# Side-chain changes in a minibinder against D,D-heptose 1,7-bisphosphate phosphatase

A tryptophan, set in a helix beside two leucines and a proline, marks the site considered here on D,D-heptose 1,7-bisphosphate phosphatase from Verrucomicrobiota. All structures and outcomes below are model predictions rather than experimental results.

Target sequence: MKAAVFIDRDGILNTVQVVRGQPVSPRSVAEYQPNLWALPILQRLRNSGLLLIATTNQPGVSQGIMFRRDVEWMHEKLGLALKLDDVFLCPHEEADGCNCRKPQPGLLKEAAHKWQIDLGQSFVVSQKWQDAESARHVGCTSLLLQSPWTGHSHHDFVMPDLAAAASKILQLTASHQLVEA

Starting binder, 65 residues: MRRLSRKNRRRFRELVRAGYDVHIDEDGRFYLKQGGKWVEVSLEDFELYVDQAYIVLLLDRRRRR

Here is the predicted structure of the unmutated complex.
């Protein structure tokens, strides 16, 4: 089985607008900007053998604010730009009662089924409490990146930025490999 | 002294003209902008960025066609 790093898309892997202190998902292909500066950081994780998987709640799809095909184009661009292994999307509003919308763990479970991932050896990186709660449900280690919108959450580590989170993940992964050898 | 590949020298020039945040200083050091700050990076990291940024540039041009 493989281990993965699950990374919340908005505000970490792509730019967002900040409105009244809250991140707003890009609504159009024209405004969609992958954070290419993350690429060398992600490469260190990839070189250690970890799968790199993005997760995102995009309720704009069910709300009719965004076309599904535009989100698919965004995710194709993101995957190519950052060399991601996969991207998992929940298109639902909270009222839809789905199992995939964070903090429900459905996106993590779906990825684990598709990629044969050991969630207990895997990591969730986010700026939001919903991702940390999803991680808790399935036994992933959660790393919270500090941001103006982070708030209070249950998490295993708080990191100043993505580079620090990557370094922590590599430390934790190296310790596990030494024990198993 | 390690230098960019021929392919990536051409791509670097196109990325600069397109406004991407890449830089080579007078001493041949490679820089990427991370978190709004220029950070010196290795040749390997710079070439990785150039390769993927160029793909993004081509994708954006195809979309706008």
């Amino acid at each position: 089985m493989k281990a993965a790093v699950f990374i919340d898309r908005d505000g970490i892997l792509n730019t967002v607008q900040v409105v009244r202190g809250q991140p707003v998902s890009p609504r159009s292909v024209a405004e969609y900007q992958p954070n290419l500066w993350a690429l060398p950081i992600l490469q260190r994780l990839r070189n250690s053998g970890l799968l790199l998987i993005a997760t995102t709640n995009q309720p704009g799809v069910s709300q009719g604010i965004m076309f599904r095909r535009d989100v698919e184009w965004m995710h194709e661009k993101l995957g190519l730009a950052l060399k991601l292994d996969d991207v998992f999307l929940c298109p639902h509003e909270e009222a839809d009662g789905c199992n995939c919308r964070k903090p429900q763990p459905g996106l993590l479970k779906e990825a684990a089924h598709k990629w044969q991932i050991d969630l207990g050896q895997s990591f969730v990186v986010s700026q939001k409490w919903q991702d940390a709660e999803s991680a808790r449900h399935v036994g992933c280690t959660s790393l919270l990146l500090q941001s103006p919108w982070t708030g209070h959450s249950h998490h295993d580590f708080v990191m100043p930025d993505l580079a620090a989170a990557a370094s922590k993940i590599l430390q934790l992964t190296a310790s596990h490999q030494l024990v198993e050898a | 002294m390690r230098r960019l590949s021929r392919k990536n020298r051409r791509r670097f020039r196109e990325l600069v003209r397109a406004g991407y945040d890449v830089h080579i200083d007078e001493d041949g050091r490679f820089y990427l902008k991370q978190g709004g700050k220029w950070v010196e990076v290795s040749l390997e990291d710079f070439e990785l960025y150039v390769d993927q940024a160029y793909i993004v540039l081509l994708l954006d041009r195809r979309r706008r066609r």

The starting binder lays its second helix across the site, from binder Asp45 on target Pro40 to binder Arg63 on target Val29 and Trp73. Outside this helix, binder Tyr20 meets target Leu36, and binder Gln34 meets the tryptophan, Trp37. Each candidate is made from, and compared with, the best design so far, called the parent sequence.

Candidate 1. For the K33R variant, predicted affinity relative to the parent sequence stays about level. Lysine and arginine at this position in the binder's second strand both only graze target Trp37. The change preserves the positive charge, adds no contact and is not kept.

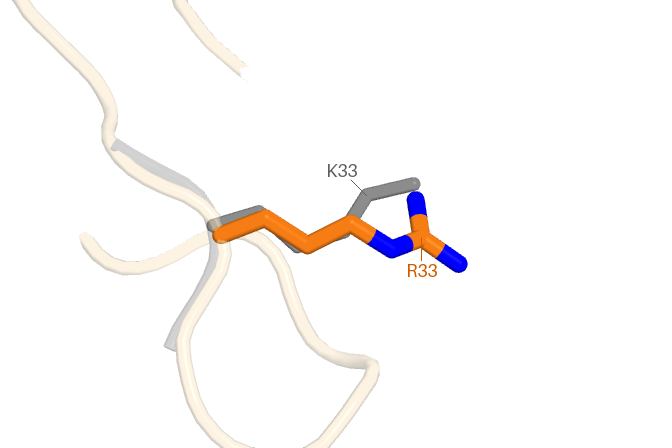
The K33R change, with the old side chain gray and the new one orange; target residues, blue in close-ups, are too distant to appear here. These views use one predicted model apiece and draw its polar contacts as dashes; a bond that most other predictions lack is treated as absent in the text.

Candidate 2. The predicted effect of L48W on binding is a large reduction. Leu48, in the binder's second helix, rests against target Leu39 and Gln43, whereas the tryptophan variant cannot be placed reliably on the target. The indole ring is probably too bulky for this space, and leucine stays.

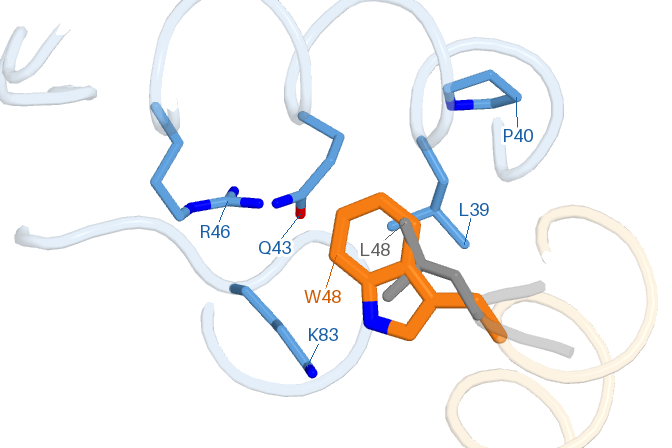
L48W near target Leu39, Pro40, Gln43, Arg46 and Lys83.

Candidate 3. Once Q52F/I55L is introduced, the binder is predicted to bind more weakly. In the second helix, Phe52 keeps the glutamine's contacts with target Leu39 and Lys83 but cannot form its hydrogen bond to the backbone of target Leu80. Binder Leu55 sits against Leu80 more fully than isoleucine does. The lost bond may outweigh the added packing, although the changes are not tested apart. Neither is kept.

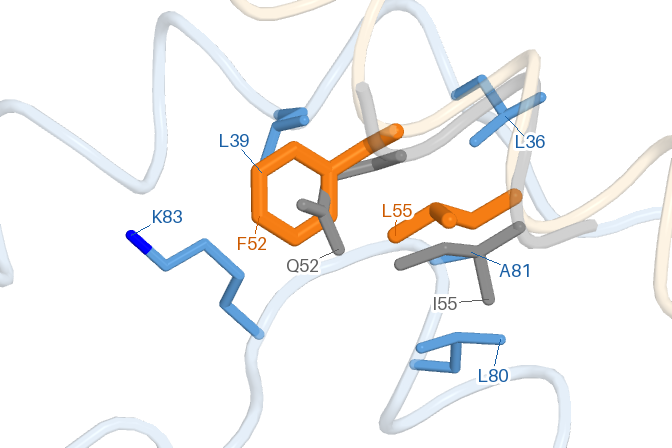
Q52F/I55L with target Leu36, Leu39, Leu80, Ala81 and Lys83.

Candidate 4. All told, the Q52D variant is expected to bind far more weakly, and it is discarded. No dependable bound arrangement emerges. Aspartate is shorter than glutamine and has no side-chain hydrogen-bond donor, so it plausibly loses the bond to target Leu80 while bringing a charge close to nonpolar target Leu39.

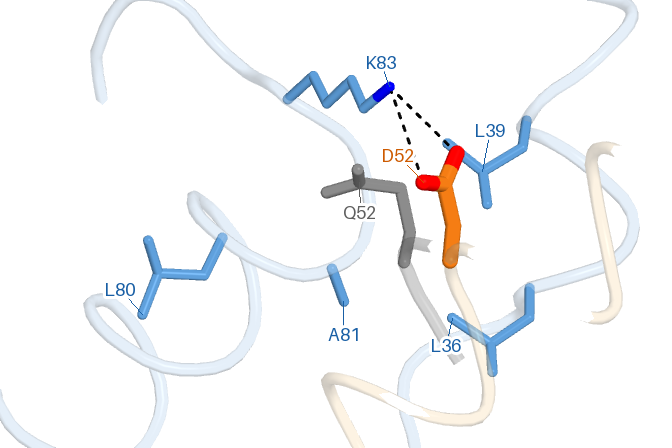
Q52D among target Leu36, Leu39, Leu80, Ala81 and Lys83.

Candidate 5. For the A53L variant, predicted affinity falls sharply. Ala53, in the second helix, only brushes target Leu36. Leucine makes fuller contact, but binder Tyr20 loses its own contact with that residue. The larger side chain appears to crowd out a neighbour, and alanine is retained.

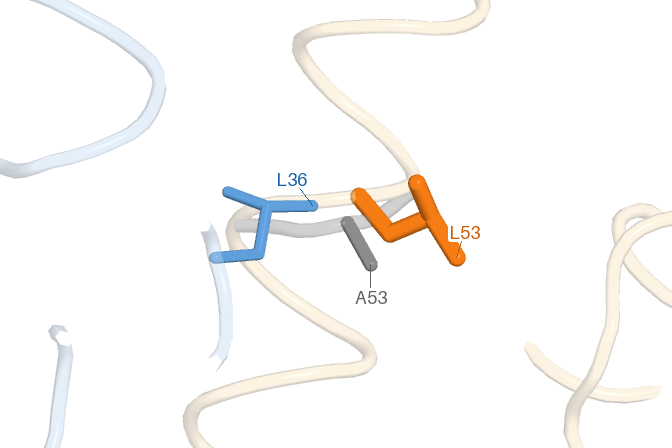
A53L beside target Leu36.

Candidate 6. The computed effect of F46M on binding is an improvement. Neither phenylalanine nor methionine at this second-helix position touches the target consistently, so direct contact does not explain it. Elsewhere, binder Leu32, Gln52 and Ile55 gain packing against target Pro40, Ala81 and Leu80, respectively, which suggests that the binder settles more closely. This variant becomes the parent sequence.

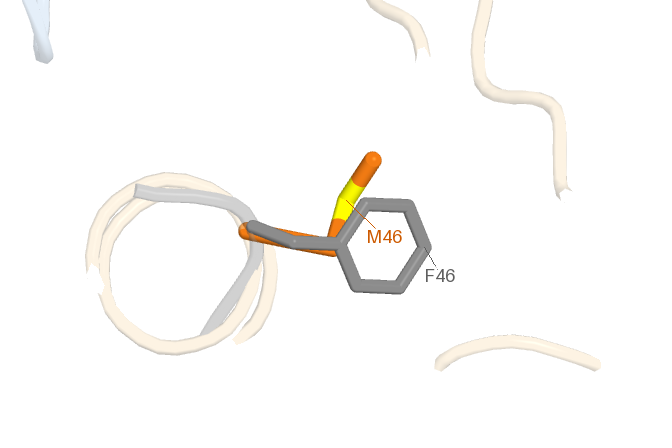
F46M, with no target residue near enough to be drawn.

Candidate 7. Once V41I/L59M is introduced, modelled binding becomes tighter. Binder loop position 41 only skims target Pro40 with either side chain. In the second helix, Met59 keeps the leucine's contacts with target Trp73 and Lys77 and adds Glu76, perhaps through its longer, more flexible chain. Binder Gln34 also gains a hydrogen bond to the backbone of target Trp37. The credit cannot be divided, and both changes are carried forward.

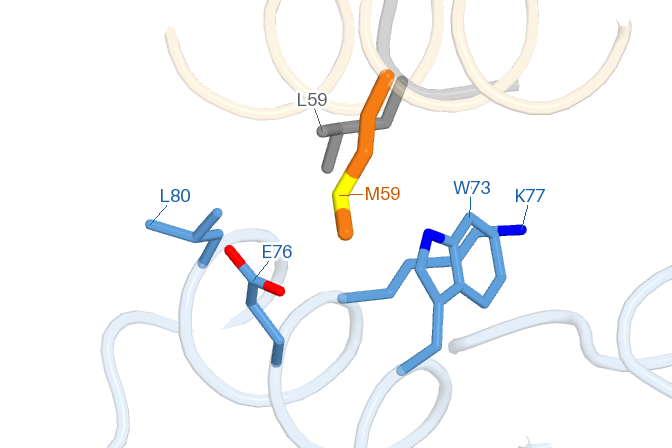
L59M with target Trp73, Glu76, Lys77 and Leu80.

Candidate 8. Overall, the Q34S/D45F variant is predicted to bind more weakly. Ser34, in the second strand, still touches target Trp37 but loses the backbone hydrogen bond, while binder Phe45 adds Trp37 to the aspartate's contact with target Pro40. Other contacts form, yet binder Tyr20, Leu32 and Leu48 part from target Leu36, Pro40 and Gln43, respectively. The rearrangement seems to cost more than it returns, and the pair is dropped.

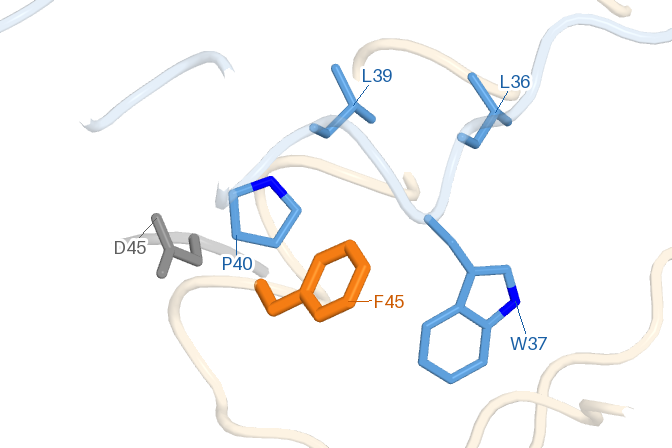
D45F next to target Leu36, Trp37, Leu39 and Pro40.

Candidate 9. For the D45H/Q52I variant, computed affinity falls steeply. In the parent sequence, Asp45 lies on target Pro40, and Gln52 contacts target Leu39, Ala81 and Lys83 while bonding to the Leu80 backbone. The variant gives no reliable complex and is set aside. Loss of the glutamine amide would fit candidates 3 and 4, though the histidine may contribute.

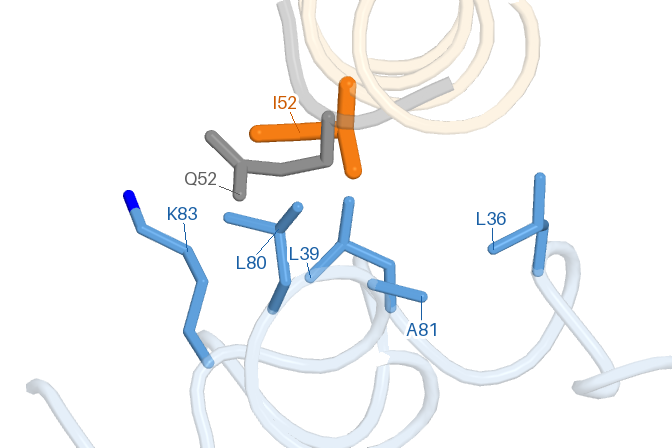
Q52I with target Leu36, Leu39, Leu80, Ala81 and Lys83.

Candidate 10. The modelled effect of L48K/A53W on binding is a large reduction. Binder Lys48 gives up the leucine's contacts with target Leu39 and Gln43. Binder Trp53 extends beyond the alanine's partner, target Leu36, to Leu39 and Ala81, and bonds to the Ala81 backbone. However, the binder loses its Gln34 hydrogen bond, its Asp45 leaves target Pro40, and its Tyr49 moves off target Leu36. The large ring probably disturbs the surrounding fit. Neither change is kept.

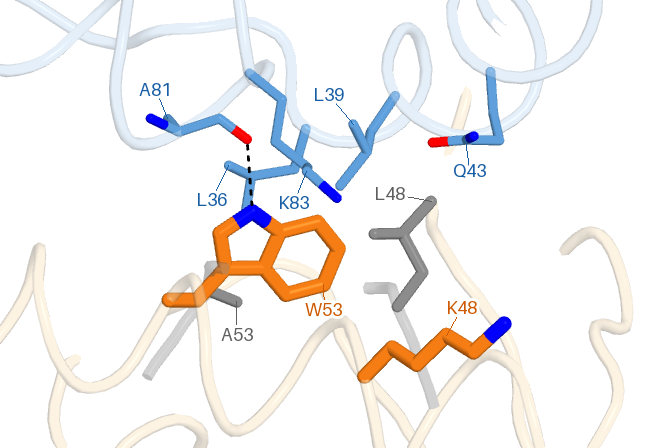
L48K/A53W near target Leu36, Leu39, Gln43, Ala81 and Lys83.

Candidate 11. With V22P/G35P introduced, the design becomes a tighter binder in the prediction. Both positions lie in binder loops. Residue 22 has no lasting target contact before or after, whereas Pro35 rests on target Trp37, which glycine does not. Binder Lys37 gains a salt bridge to target Asp161, and binder Val56 reaches target Lys77, although the hydrogen bond from binder Gln34 disappears. Proline stacks well on aromatic rings and stiffens loops, so either change could help. Both enter the parent sequence.

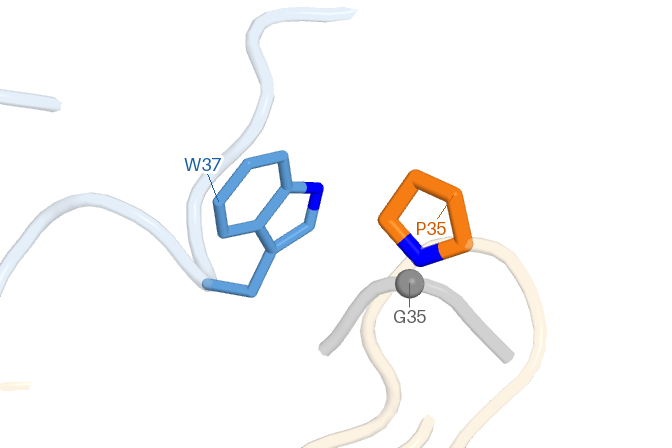
G35P beside target Trp37.

Candidate 12. All told, the L48S variant is expected to bind much as the parent sequence does, and it is not adopted. Serine trades the leucine's packing against target Leu39 and Gln43 for marginal contact with Leu39 and Lys83. Taken with candidate 2, this suggests that binder position 48 tolerates lost bulk better than added bulk.

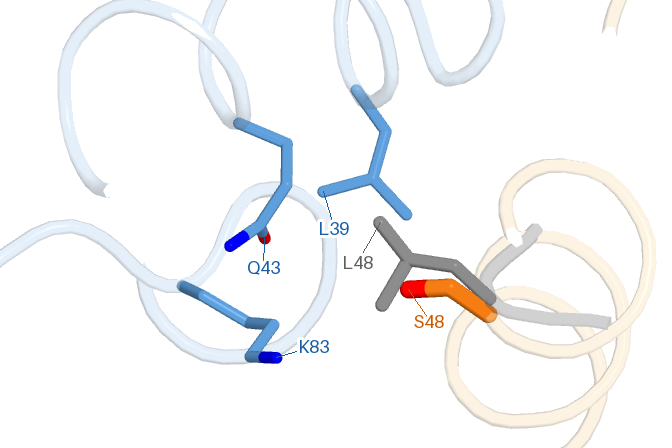
L48S with target Leu39, Gln43 and Lys83.

Candidate 13. For the V56Y/R63M variant, predicted affinity falls. In the second helix, Tyr56 keeps the valine's contacts with target Lys77 and Ala81, adds Pro34 and Leu36, and hydrogen-bonds to Lys77. Binder Met63 retains target Trp73 but loses Val29. Binder Ala53 leaves target Leu36, and binder Met59 exchanges target Trp73 and Glu76 for Leu80. These losses may outweigh the tyrosine's gains, and the pair is not kept.

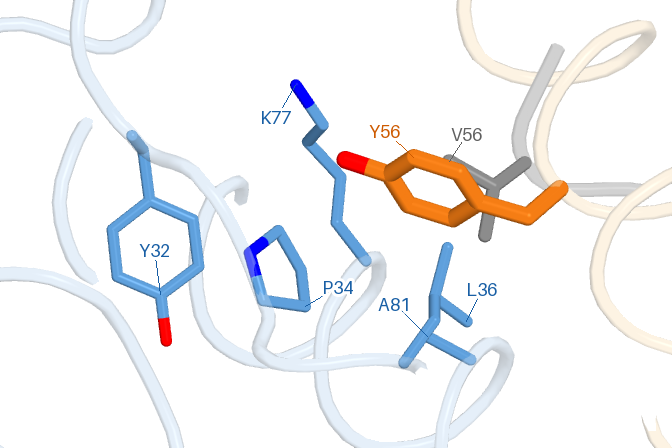
V56Y among target Tyr32, Pro34, Leu36, Lys77 and Ala81.

Candidate 14. The expected effect of K37N/V56Y on binding is a large reduction. Asn37, in the binder's third strand, loses the salt bridge to target Asp161. Binder Tyr56 packs as in candidate 13 but bonds to the backbone of target Tyr32, and binder Ala53 and Met59 again lose target Leu36 and Glu76, respectively. The deeper drop hints that the salt bridge matters, although neither change is isolated. The parent sequence stands.

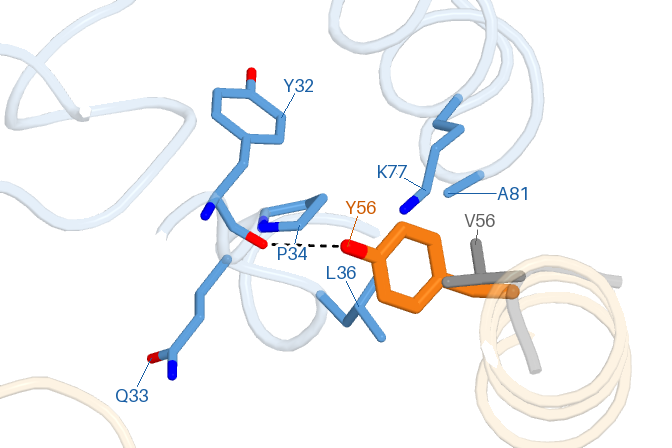
V56Y with target Tyr32, Gln33, Pro34, Leu36, Lys77 and Ala81.

Candidate 15. Once A53W is introduced alone, predicted binding becomes far weaker. Tryptophan contacts target Leu36 as alanine does, and binder Arg63 gains a salt bridge to target Asp70, so the contacts do not account for the drop. With candidates 5 and 10, the result points to limited room at position 53. Alanine stays.

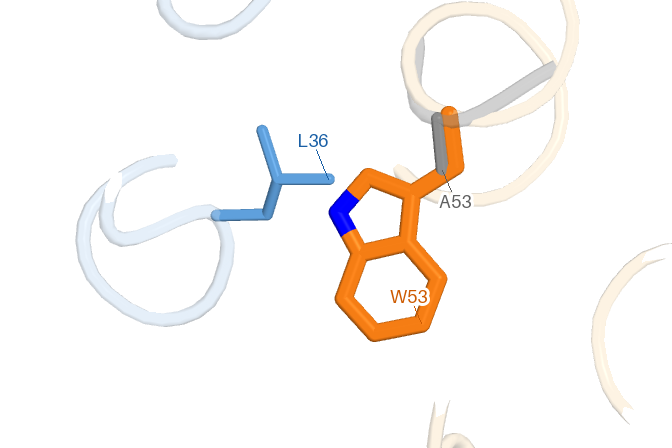
A53W next to target Leu36.

Candidate 16. On balance, the R62Y variant is modelled to bind about as strongly as the parent sequence. Neither side chain at this second-helix position engages the target steadily. Binder Met59 gains contact with target Leu80, and binder Arg63 pairs with target Asp70, without evident benefit. The change is not carried forward.

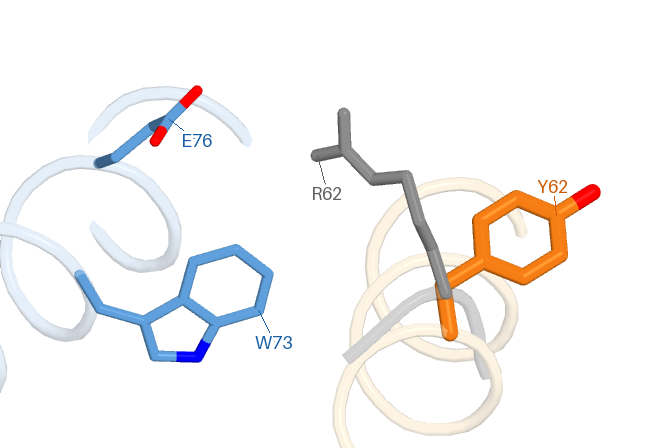
R62Y near target Trp73 and Glu76.

Candidate 17. For the Y49R variant, computed affinity falls greatly. Tyr49, in the second helix, lies against target Leu36. Arginine instead meets target Phe67 and forms a salt bridge with Asp70 as the binder shifts position. Binder Tyr20 and Ala53 lose target Leu36, and binder Arg63 loses target Val29. The aromatic ring probably helps seat the helix on this nonpolar patch, and it is retained.

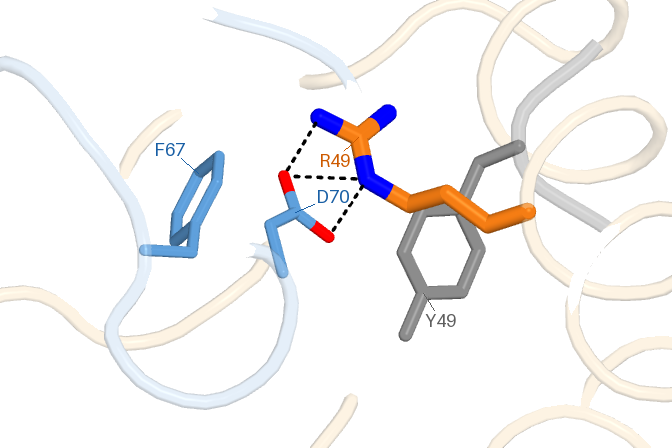
Y49R with target Phe67 and Asp70, the old binder superimposed on the new pose.

Candidate 18. The predicted effect of L32P on binding is a large reduction. Leu32, in the second strand, contacts target Trp37 and Pro40, while proline scarcely reaches Trp37. Binder His23 and Phe30 take over from Gln34 and Pro35 on that tryptophan, and the salt bridge to target Asp161 breaks. Proline lacks the backbone NH used in strand pairing and probably distorts the sheet. The change is rejected.

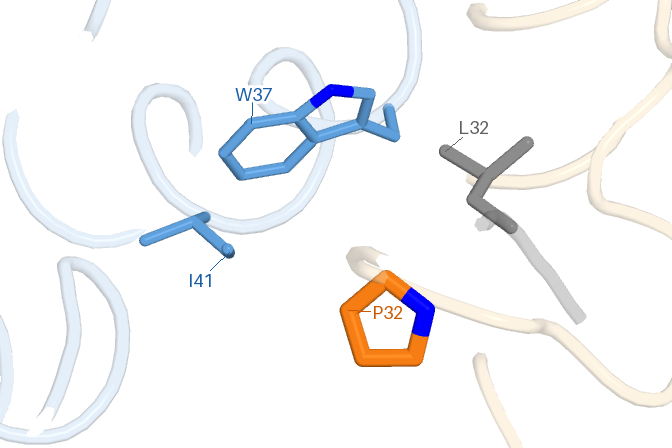
L32P with target Trp37 and Ile41, the old binder superimposed on the new pose.

The best design overall is candidate 11, which carries V22P/G35P/V41I/F46M/L59M relative to the start. It is predicted to bind far more strongly than the starting binder, and its interface is modelled with confidence.

Final sequence: MRRLSRKNRRRFRELVRAGYDPHIDEDGRFYLKQPGKWVEISLEDMELYVDQAYIVLLMDRRRRR

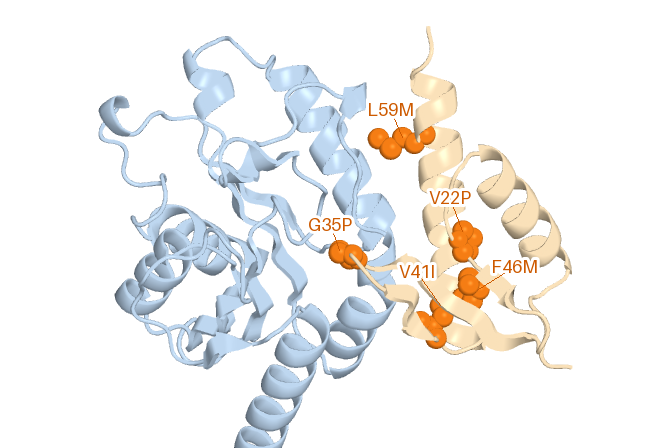
The whole final complex, with the target pale blue, the binder pale orange and side chains that differ from the start shown as orange spheres.

The predictions favor a binder helix that fits closely over target Leu36, Leu39, Leu80 and Ala81. Its centre calls for an aromatic Tyr49, a small Ala53, and Gln52, whose amide bonds to the target backbone. Further along, binder Ile55, Val56, Met59 and Arg63 supply packing, and binder Asp60 pairs with target Lys77. Methionine is preferred to phenylalanine at binder position 46 despite making no steady contact. Beside the helix, the favored arrangement places binder Leu32, Gln34 and Pro35 around target Trp37, with a positive charge at binder position 37 facing target Asp161.

The predictions disfavor large side chains at binder position 53, tryptophan at 48, arginine at 49, aspartate at 52 and proline at 32. Hydrophobic replacements for Gln52 and tyrosine at 56 also fare poorly, although they appear only alongside other changes. On this target, extra contacts from a larger side chain tend not to improve predicted binding when they displace those of its neighbours.